# Side-chain swaps in a minibinder against a ZPR1-type zinc finger protein

The target was a zinc finger ZPR1-type domain-containing protein from Ignisphaera aggregans.

Target sequence: MYHQSISLLSKQTILCPKCRNEAEITISEYSTQYEDIVIVSLKCSYCGHRKSDIIPIISESIEKCIEVEVKRPEDLNTLLYIPQDTTISIPEIGIEVDFRELTLGSYVTIDGILLEIAEKTRIICSDQKLADSCTSILQIFNDIFSGNIKPLTIRLTNPYGGVRVVNTYRENYRKKC

Starting minibinder: MENSESREKEEAKKRIVRRFKKFLKSEESVELFEKMLDKMTIRELNAFYAIAIAAYGGKPTEEDINELVRRILEESRQ

Here is the predicted structure of the unmutated complex.
């Protein structure tokens, strides 16, 4: 039986990373069905700098590389925690991206990652100089989202570790890659 | 068997040291950092980690680290 709850909200002051005036940070802890998290909200009234993030409380994974196999529809629902400085690669189609460029939160599903990569690929492929080289890649994404999944490997690497599978419905990943 | 609260604190401290010691300029600074973390509760350690990631993008300067440590310890003692 899982129980979601808010635990103690606290406030902290820091020097604003943008302007160095006093800024306020609000910290809220939550217990979820998967793991305990902290929601952080930074607000600087001097320069208007704002930042929010969701940080896991649990012992950080030391794994620097995880590969997730996508070959069934339920694999698309695999939930990951991905530090923002992670590299994502899909070797079968030669794609490599910096996770920060996807503009996604660190808790993300495989299908969320693939949708963002597909959108960026579509933009690149609209450039006539590159259009013929990426048509087959776009078809692979279309097939996946229509349920005709060609097997792909989603490789997540981070030199500081921290990548991990939060929830999955199959034994569809491996570590130490 | 070890106390689960003590184990949680040790793991939180290890996470912090592993992630941030490279931003400290000397082994002496790392040793001081570790000693200051020993003074924190598990909740303060979690707060330090979360703030360092969220506010500084996980790349605080040594000054940022020292100031955050000081602020957390001072406010908890009020």
């Amino acid at each position: 039986m899982y129980h979601q709850s808010i635990s103690l909200l606290s406030k902290q002051t820091i020097l604003c990373p943008k302007c160095r005036n006093e800024a306020e940070i609000t910290i809220s802890e939550y217990s979820t069905q998967y793991e305990d998290i902290v929601i952080v909200s930074l607000k600087c009234s001097y320069c208007g700098h704002r930042k929010s993030d969701i940080i896991p409380i649990i012992s950080e994974s030391i794994e620097k590389c995880i590969e997730v196999e996508v070959k069934r529809p339920e694999d698309l629902n695999t939930l990951l925690y991905i530090p923002q400085d992670t590299t994502i690669s899909i070797p079968e189609i030669g794609i490599e991206v910096d996770f920060r460029e996807l503009t996604l939160g660190s808790y993300v599903t495989i299908d969320g990652i693939l949708l963002e990569i597909a959108e960026k690929t579509r933009i690149i492929c609209s450039d006539q100089k590159l259009a013929d080289s990426c048509t087959s890649i776009l078809q692979i994404f279309n097939d996946i989202f229509s349920g005709n999944i060609k097997p792909l490997t989603i490789r997540l690497t981070n030199p500081y570790g921290g990548v991990r599978v939060v929830n999955t419905y199959r034994e569809n990943y491996r570590k130490k890659c | 068997m070890e106390n689960s609260e003590s184990r949680e604190k040790e793991e939180a401290k290890k996470r912090i040291v592993r992630r941030f010691k490279k931003f400290l300029k000397s082994e002496e600074s790392v040793e001081l950092f570790e000693k200051m973390l020993d003074k924190m509760t598990i909740r303060e350690l979690n707060a330090f980690y979360a703030i360092a990631i969220a506010a500084y993008g996980g790349k605080p300067t040594e000054e940022d680290i020292n100031e955050l440590v000081r602020r957390i310890l001072e406010e908890s003692r009020q």

All structures were predicted by computer, and all outcomes were calculated from their interfaces rather than measured.

## Round 1: R43K/E63F/E67M

With R43K/E63F/E67M, predicted binding worsened relative to the starting design. In the binder's third helix, Arg43 had rested on target Leu8, whereas lysine found no stable partner. In the fourth helix, Phe63 and Met67 both lay against target Leu15, but replacing Glu63 removed a salt bridge to target Arg20. The added hydrophobic contact may not have repaid these losses, although no single swap could be blamed. The starting design was retained.

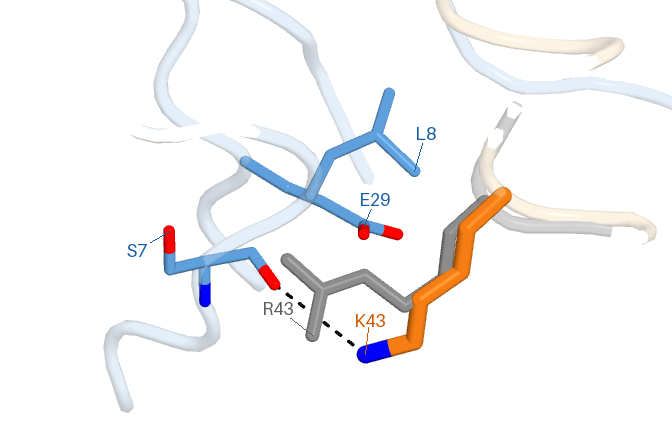
The R43K swap near target Ser7, Leu8 and Glu29, with the old side chain in gray, the new one in orange and target residues in blue. The close-ups each come from a single predicted structure, whose polar contacts are dashed; the text goes by what most predictions agree on, which may be fewer bonds.

## Round 2: E11V

The E11V variant was predicted to bind about as well as the starting design. Glu11, in the binder's first helix, had only grazed target Ser59. Valine settled against that residue, while binder Arg15 lost a hydrogen bond to the backbone of target Ile57. These small changes may have cancelled, and the swap was not kept.

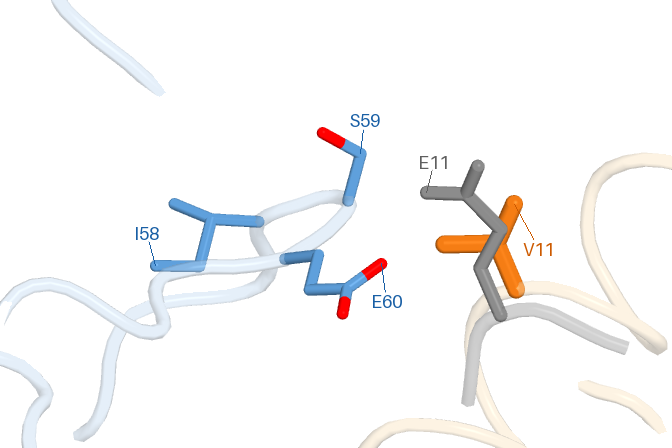
The E11V swap beside target Ile58, Ser59 and Glu60.

## Round 3: E67F

When the binder was modified by E67F, its predicted affinity rose. Glu67, in the fourth helix, had leaned only on target Leu15, whereas phenylalanine spread across target Thr13, Ile14, Leu15 and Glu22. A broad, uncharged ring probably suited these strand residues better than a carboxylate, covering nonpolar surface without placing one acid near another. Elsewhere, binder Arg19 gained a salt bridge to target Asp85. This variant became the best design so far.

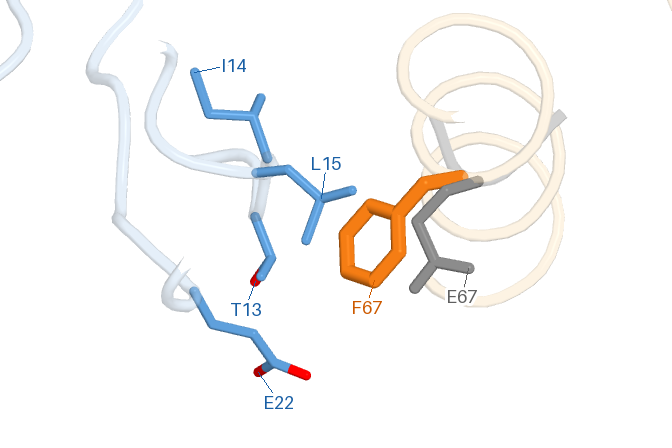
The E67F swap with target Thr13, Ile14, Leu15 and Glu22.

## Round 4: A54L/A55M/E63A

The binder carrying A54L/A55M/E63A was a far weaker predicted hit than the best design so far. The complex could not be modelled reliably, so only the old contacts offered clues. In the binder's third helix, Ala54 had fitted against target Val40 and Ile55, and Ala55 had lain close to target Ile14, Pro17 and Ile25. Larger side chains may have held the helix away from these residues, while Ala63 could not pair with target Arg20. The swaps were dropped.

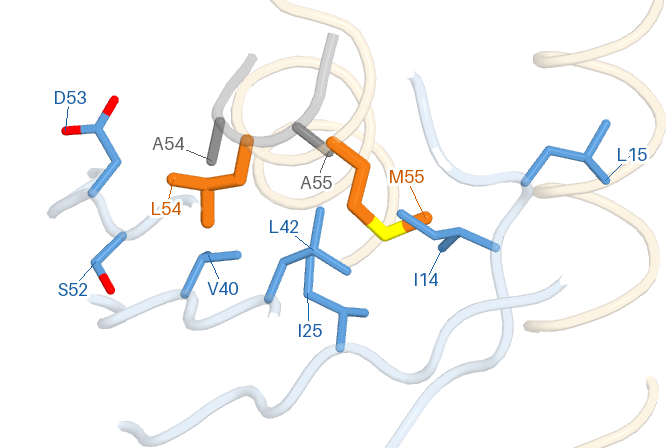
The A54L/A55M swaps, with the variant superimposed on the earlier design's pose, near target Ile14, Ile25, Val40 and Leu42.

## Round 5: K22A/Y49V/A55S

Applied to the best design so far, K22A/Y49V/A55S strongly disfavored predicted binding. Binder Lys22, in the first helix, had lain against target Tyr160, and binder Tyr49, in the third, against target Ile55. Neither shorter replacement held a contact. Ser55 brought a hydroxyl near target Ile14, Ile25 and Leu42, mostly nonpolar surroundings with little to offer it. Lost packing and a poorly placed polar group could both have contributed, and the variant was discarded.

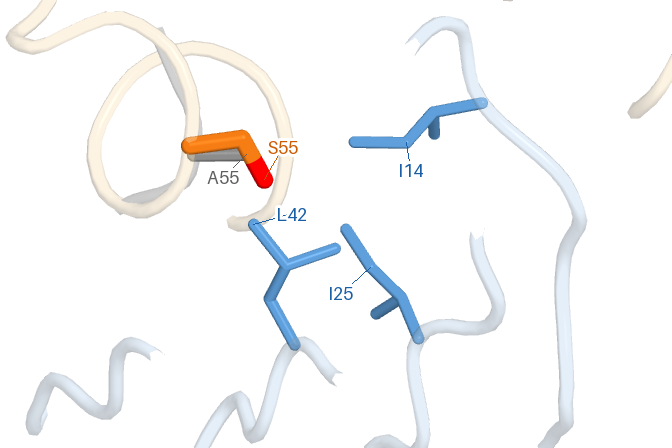
The A55S swap near target Ile14, Ile25 and Leu42.

## Round 6: F67M

The modelled interaction of the F67M variant lost strength against the best design so far. Methionine still reached target Ile14 and Leu15 but gave up the ring's contacts with target Thr13 and Glu22. This suggested that hydrophobicity alone was not enough at binder position 67, and that the breadth of the ring mattered. Phe67 stayed.

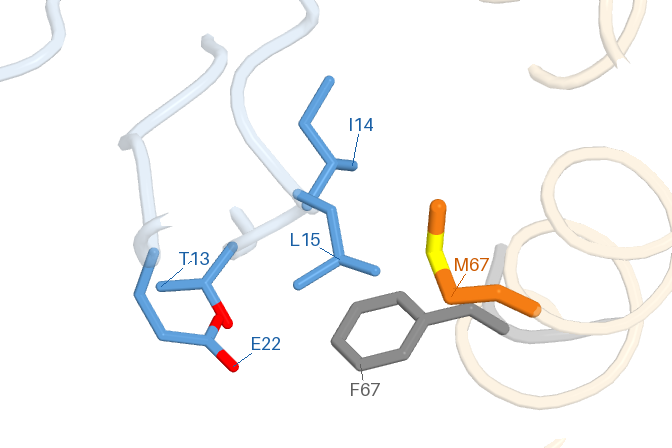
The F67M swap with target Thr13, Ile14, Leu15 and Glu22.

## Round 7: F23M/R71K/E75Y

With F23M/R71K/E75Y, predicted binding held. Binder position 23 had no lasting contact with the target in either form. In the fourth helix, Lys71 remained against target Thr13 but lacked the arginine's salt bridge to target Glu22. Tyr75 lay on target Gln12, replacing the glutamate's hydrogen bonds to Gln12 and Thr13. New packing may have offset the lost polar contacts, and none of the swaps was adopted.

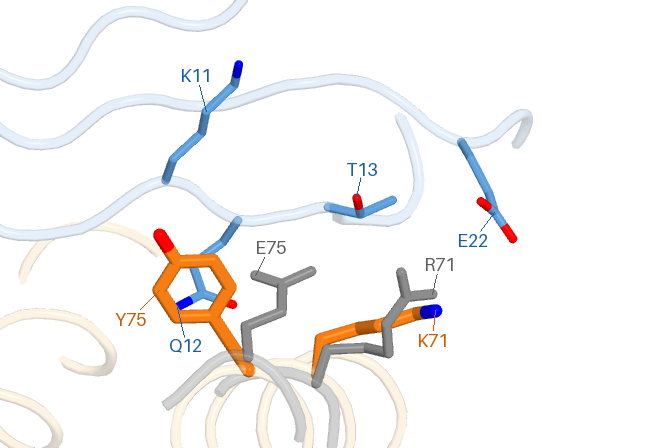
The R71K/E75Y swaps near target Lys11, Gln12, Thr13 and Glu22.

## Round 8: A50L/Y56F/L68W

The A50L/Y56F/L68W variant was predicted to bind far more weakly than the best design so far, and its position on the target was uncertain. Binder Ala50, in the third helix, had nestled against target Val38 and Ile55, where leucine may not have fitted. Phe56 lacked the hydroxyl with which tyrosine could hydrogen-bond to the backbone of target Leu15. Trp68 added bulk where binder Leu68 had skimmed target Gln12, Thr13 and Ile14. Any of these could have disturbed the interface, and all were set aside.

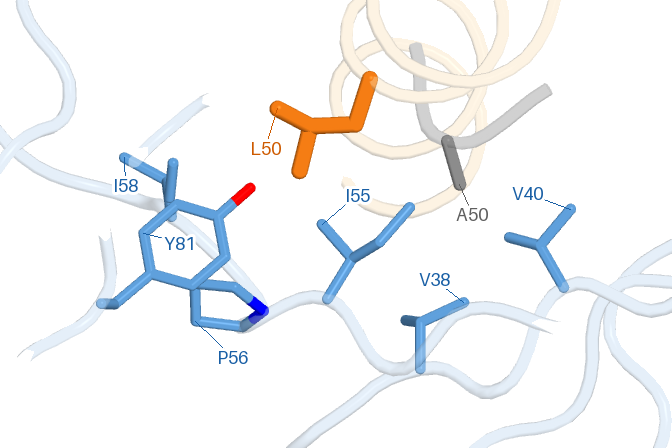
The A50L swap near target Val38, Val40, Ile55 and Tyr81.

## Round 9: R71I

When R71I was introduced, predicted affinity fell sharply. Binder Arg71 had lain along target Thr13, paired with target Glu22 and hydrogen-bonded through its own backbone to target Gln12. Isoleucine only brushed Thr13 and Ile14, and nearby binder Phe67 lost its hold on target Thr13 and Glu22. Because the Lys71 variant had tolerated losing the salt bridge, albeit alongside other swaps, the likelier requirement was a long, flexible, positively charged side chain able to cover Thr13. Arg71 was kept.

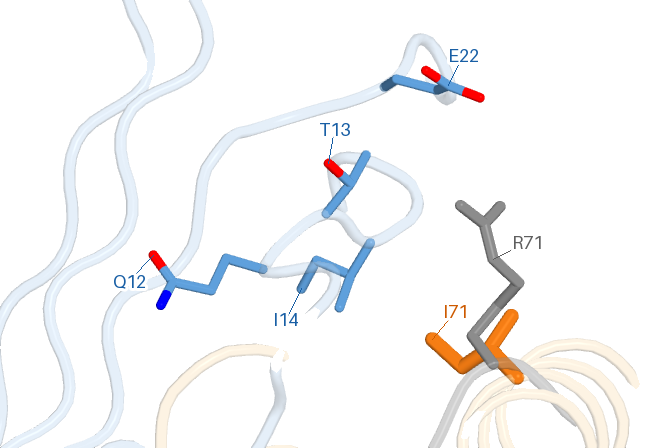
The R71I swap with target Gln12, Thr13, Ile14 and Glu22.

## Round 10: R15V/N46Q/A47M

The binder carrying R15V/N46Q/A47M was a stronger predicted hit than the best design so far. In the first helix, Val15 gave up the arginine's contacts with target Ser59 and Glu60 and rested on target Ile58. In the third helix, Asn46 had met only target Ile57; the longer glutamine also reached target Val38 and Ile58 and hydrogen-bonded to the Ile58 backbone. Met47 extended onto target Gln12 and Ile27, where alanine had scarcely reached Ile27.

Fuller coverage of the target's nonpolar side chains plausibly explained the gain, although the contributions could not be separated. All three swaps were carried forward.

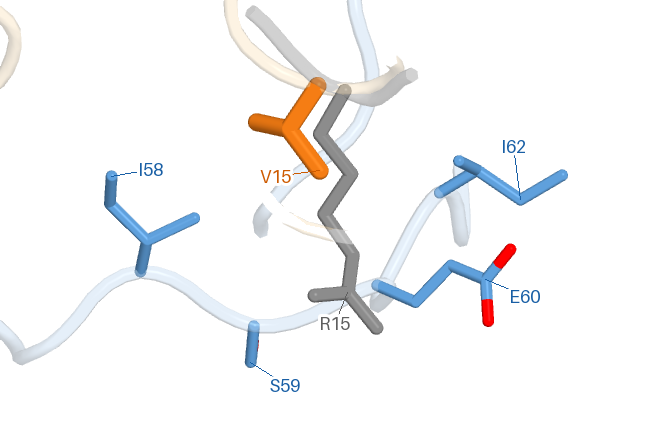
The R15V swap beside target Ile58, Ser59, Glu60 and Ile62.

## Round 11: R18L/Q46M/I72S

Applied to the new best design, R18L/Q46M/I72S strongly disfavored predicted binding. Binder Leu18 lay against target Tyr160 but lost the arginine's hydrogen bond to its backbone. Met46 kept only target Ile57, surrendering Val38, Ile58 and the backbone hydrogen bond that an amide could supply. In the fourth helix, Ser72 no longer held target Gln12 as isoleucine had. The losses were spread across the interface and may have added up. The variant was rejected.

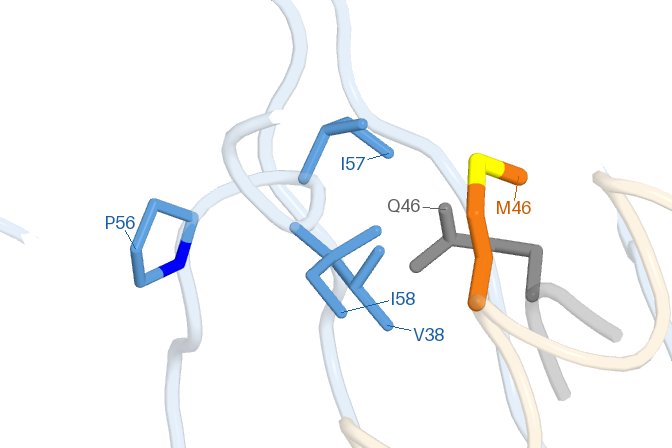
The Q46M swap with target Val38, Pro56, Ile57 and Ile58.

## Round 12: K22R

The modelled interaction of the K22R variant kept about the strength of the best design so far. Binder Lys22 had both leaned on target Tyr160 and hydrogen-bonded to it, and arginine preserved only the packing. A long side chain against the ring therefore seemed more important than the hydrogen bond. Lysine remained.

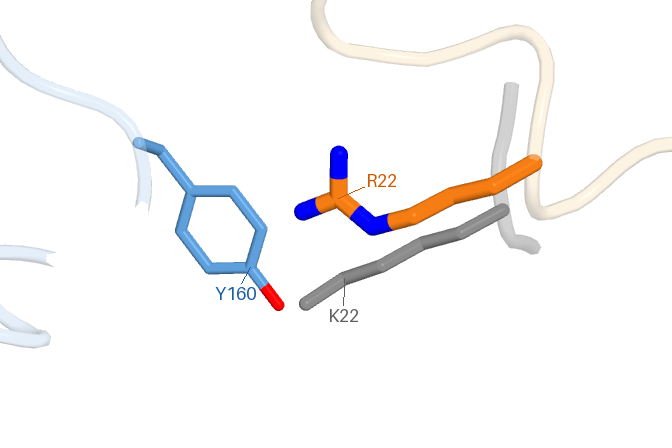
The K22R swap beside target Tyr160.

## Round 13: A12S/A55G/L68E

With A12S/A55G/L68E, predicted binding worsened greatly, and no trustworthy arrangement of the complex emerged. Binder Ala12, in the first helix, had touched target Ile58, a poor partner for a hydroxyl. Gly55 removed a methyl group near target Ile14, Ile25 and Leu42 and may have loosened the third helix, while Glu68 put a charge near target Ile14. These explanations remained conjectural, and the swaps were not retained.

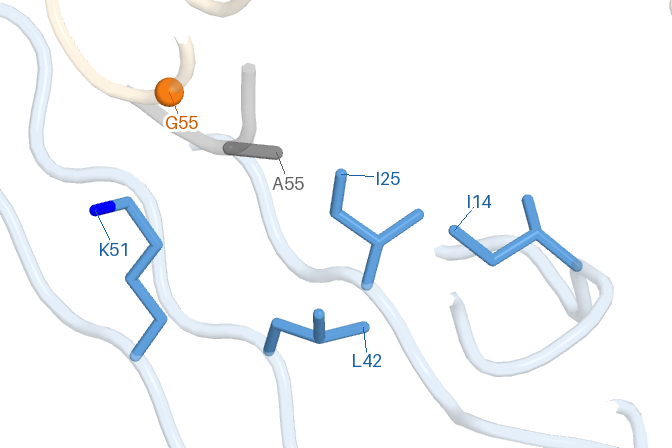
The A55G swap near target Ile14, Ile25, Leu42 and Lys51.

## Round 14: K59R

The K59R variant was predicted to bind on a par with the best design so far. Lys59, in the loop between the binder's third and fourth helices, had sat close to the similarly charged target Arg100. Arginine made only glancing contact with that residue and kept the positive charge, which probably explained why little changed. The swap was not adopted.

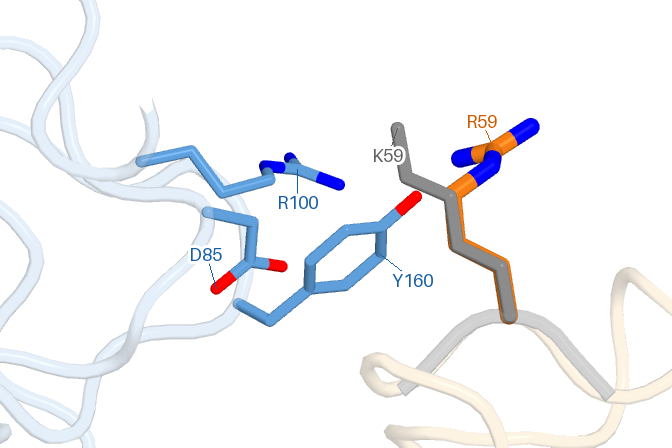
The K59R swap near target Asp85, Arg100 and Tyr160.

## Round 15: E11V

When E11V was made in the best design so far, predicted affinity held steady. Binder Glu11 now lay against target Glu60, bringing two negative charges together. Valine removed that pairing and touched target Ser59 and Glu60, and binder Arg19 regained a salt bridge to target Asp85 that had been lost in round 10. The contacts did not explain the lack of benefit, and the design was left unchanged.

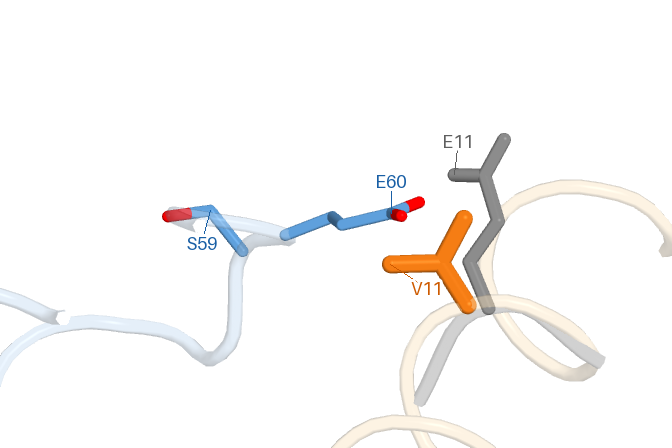
The E11V swap beside target Ser59 and Glu60.

## Round 16: E11V/R18D/I53M

The binder carrying E11V/R18D/I53M was a stronger predicted hit than the best design so far. Val11 again rested on target Glu60, and the bridge from binder Arg19 to target Asp85 returned. Asp18 lost the arginine's hydrogen bond to the backbone of target Tyr160 and hardly met that residue. In the third helix, Met53 reached target Pro83, whereas isoleucine had lain on target Ile55.

Since E11V alone had been neutral, the gain probably required R18D, I53M or both. Flexible methionine against the nonpolar proline ring was a plausible contributor, but it was not tested alone. All three swaps were kept.

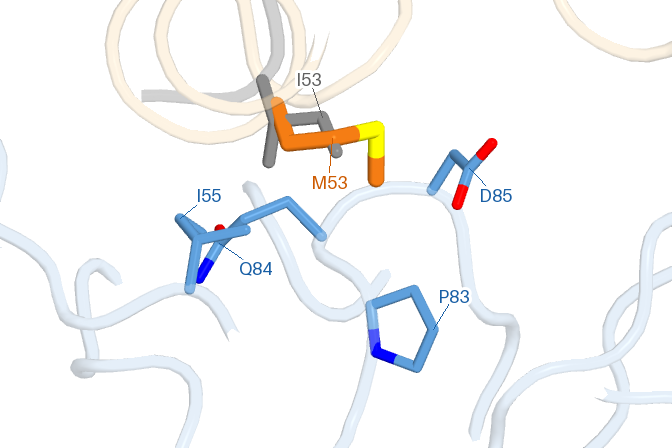
The I53M swap with target Ile55, Pro83, Gln84 and Asp85.

## The final design

The best design overall carried E11V/R15V/R18D/N46Q/A47M/I53M/E67F. It was predicted to bind far better than the starting design, and its interface was modelled with confidence.

Final sequence: MENSESREKEVAKKVIVDRFKKFLKSEESVELFEKMLDKMTIRELQMFYAIAMAAYGGKPTEEDINFLVRRILEESRQ

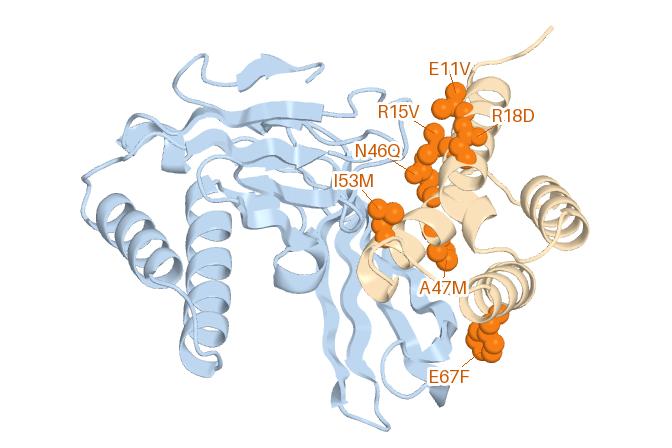
The whole final complex, with the target in pale blue, the binder in pale orange and side chains that differ from the start as orange spheres.

## What the target wants from a binder

The predictions favored a third helix fitted closely to the target's nonpolar strand residues, notably Ile25, Ile27, Val38, Val40 and Ile55. Binder positions 50, 54 and 55 remained alanine, flanked by the larger Met47, Tyr49, Ile51, Met53 and Tyr56. Around target Ile58, the favored design placed nonpolar Ala12, Val15 and Ile16 together with Gln46, whose amide could bond to the target's backbone. These preferences were inferred largely from combined swaps.

The clearest evidence came from the binder's fourth helix, where single swaps favored phenylalanine at 67, across target Thr13 to Leu15, and arginine over isoleucine at 71. Binder Glu63 and Asp64 supplied negative charge opposite target Arg20. In the first helix, either lysine or arginine at 22 served against target Tyr160.

The predictions argued against a narrower side chain at binder position 67 or a short, branched one at 71. More tentatively, they discouraged enlarging the closely fitted alanines, putting serine or glycine at 55, replacing Leu68 with a bulky or charged residue, and shortening the side chains at 22, 49 and 72.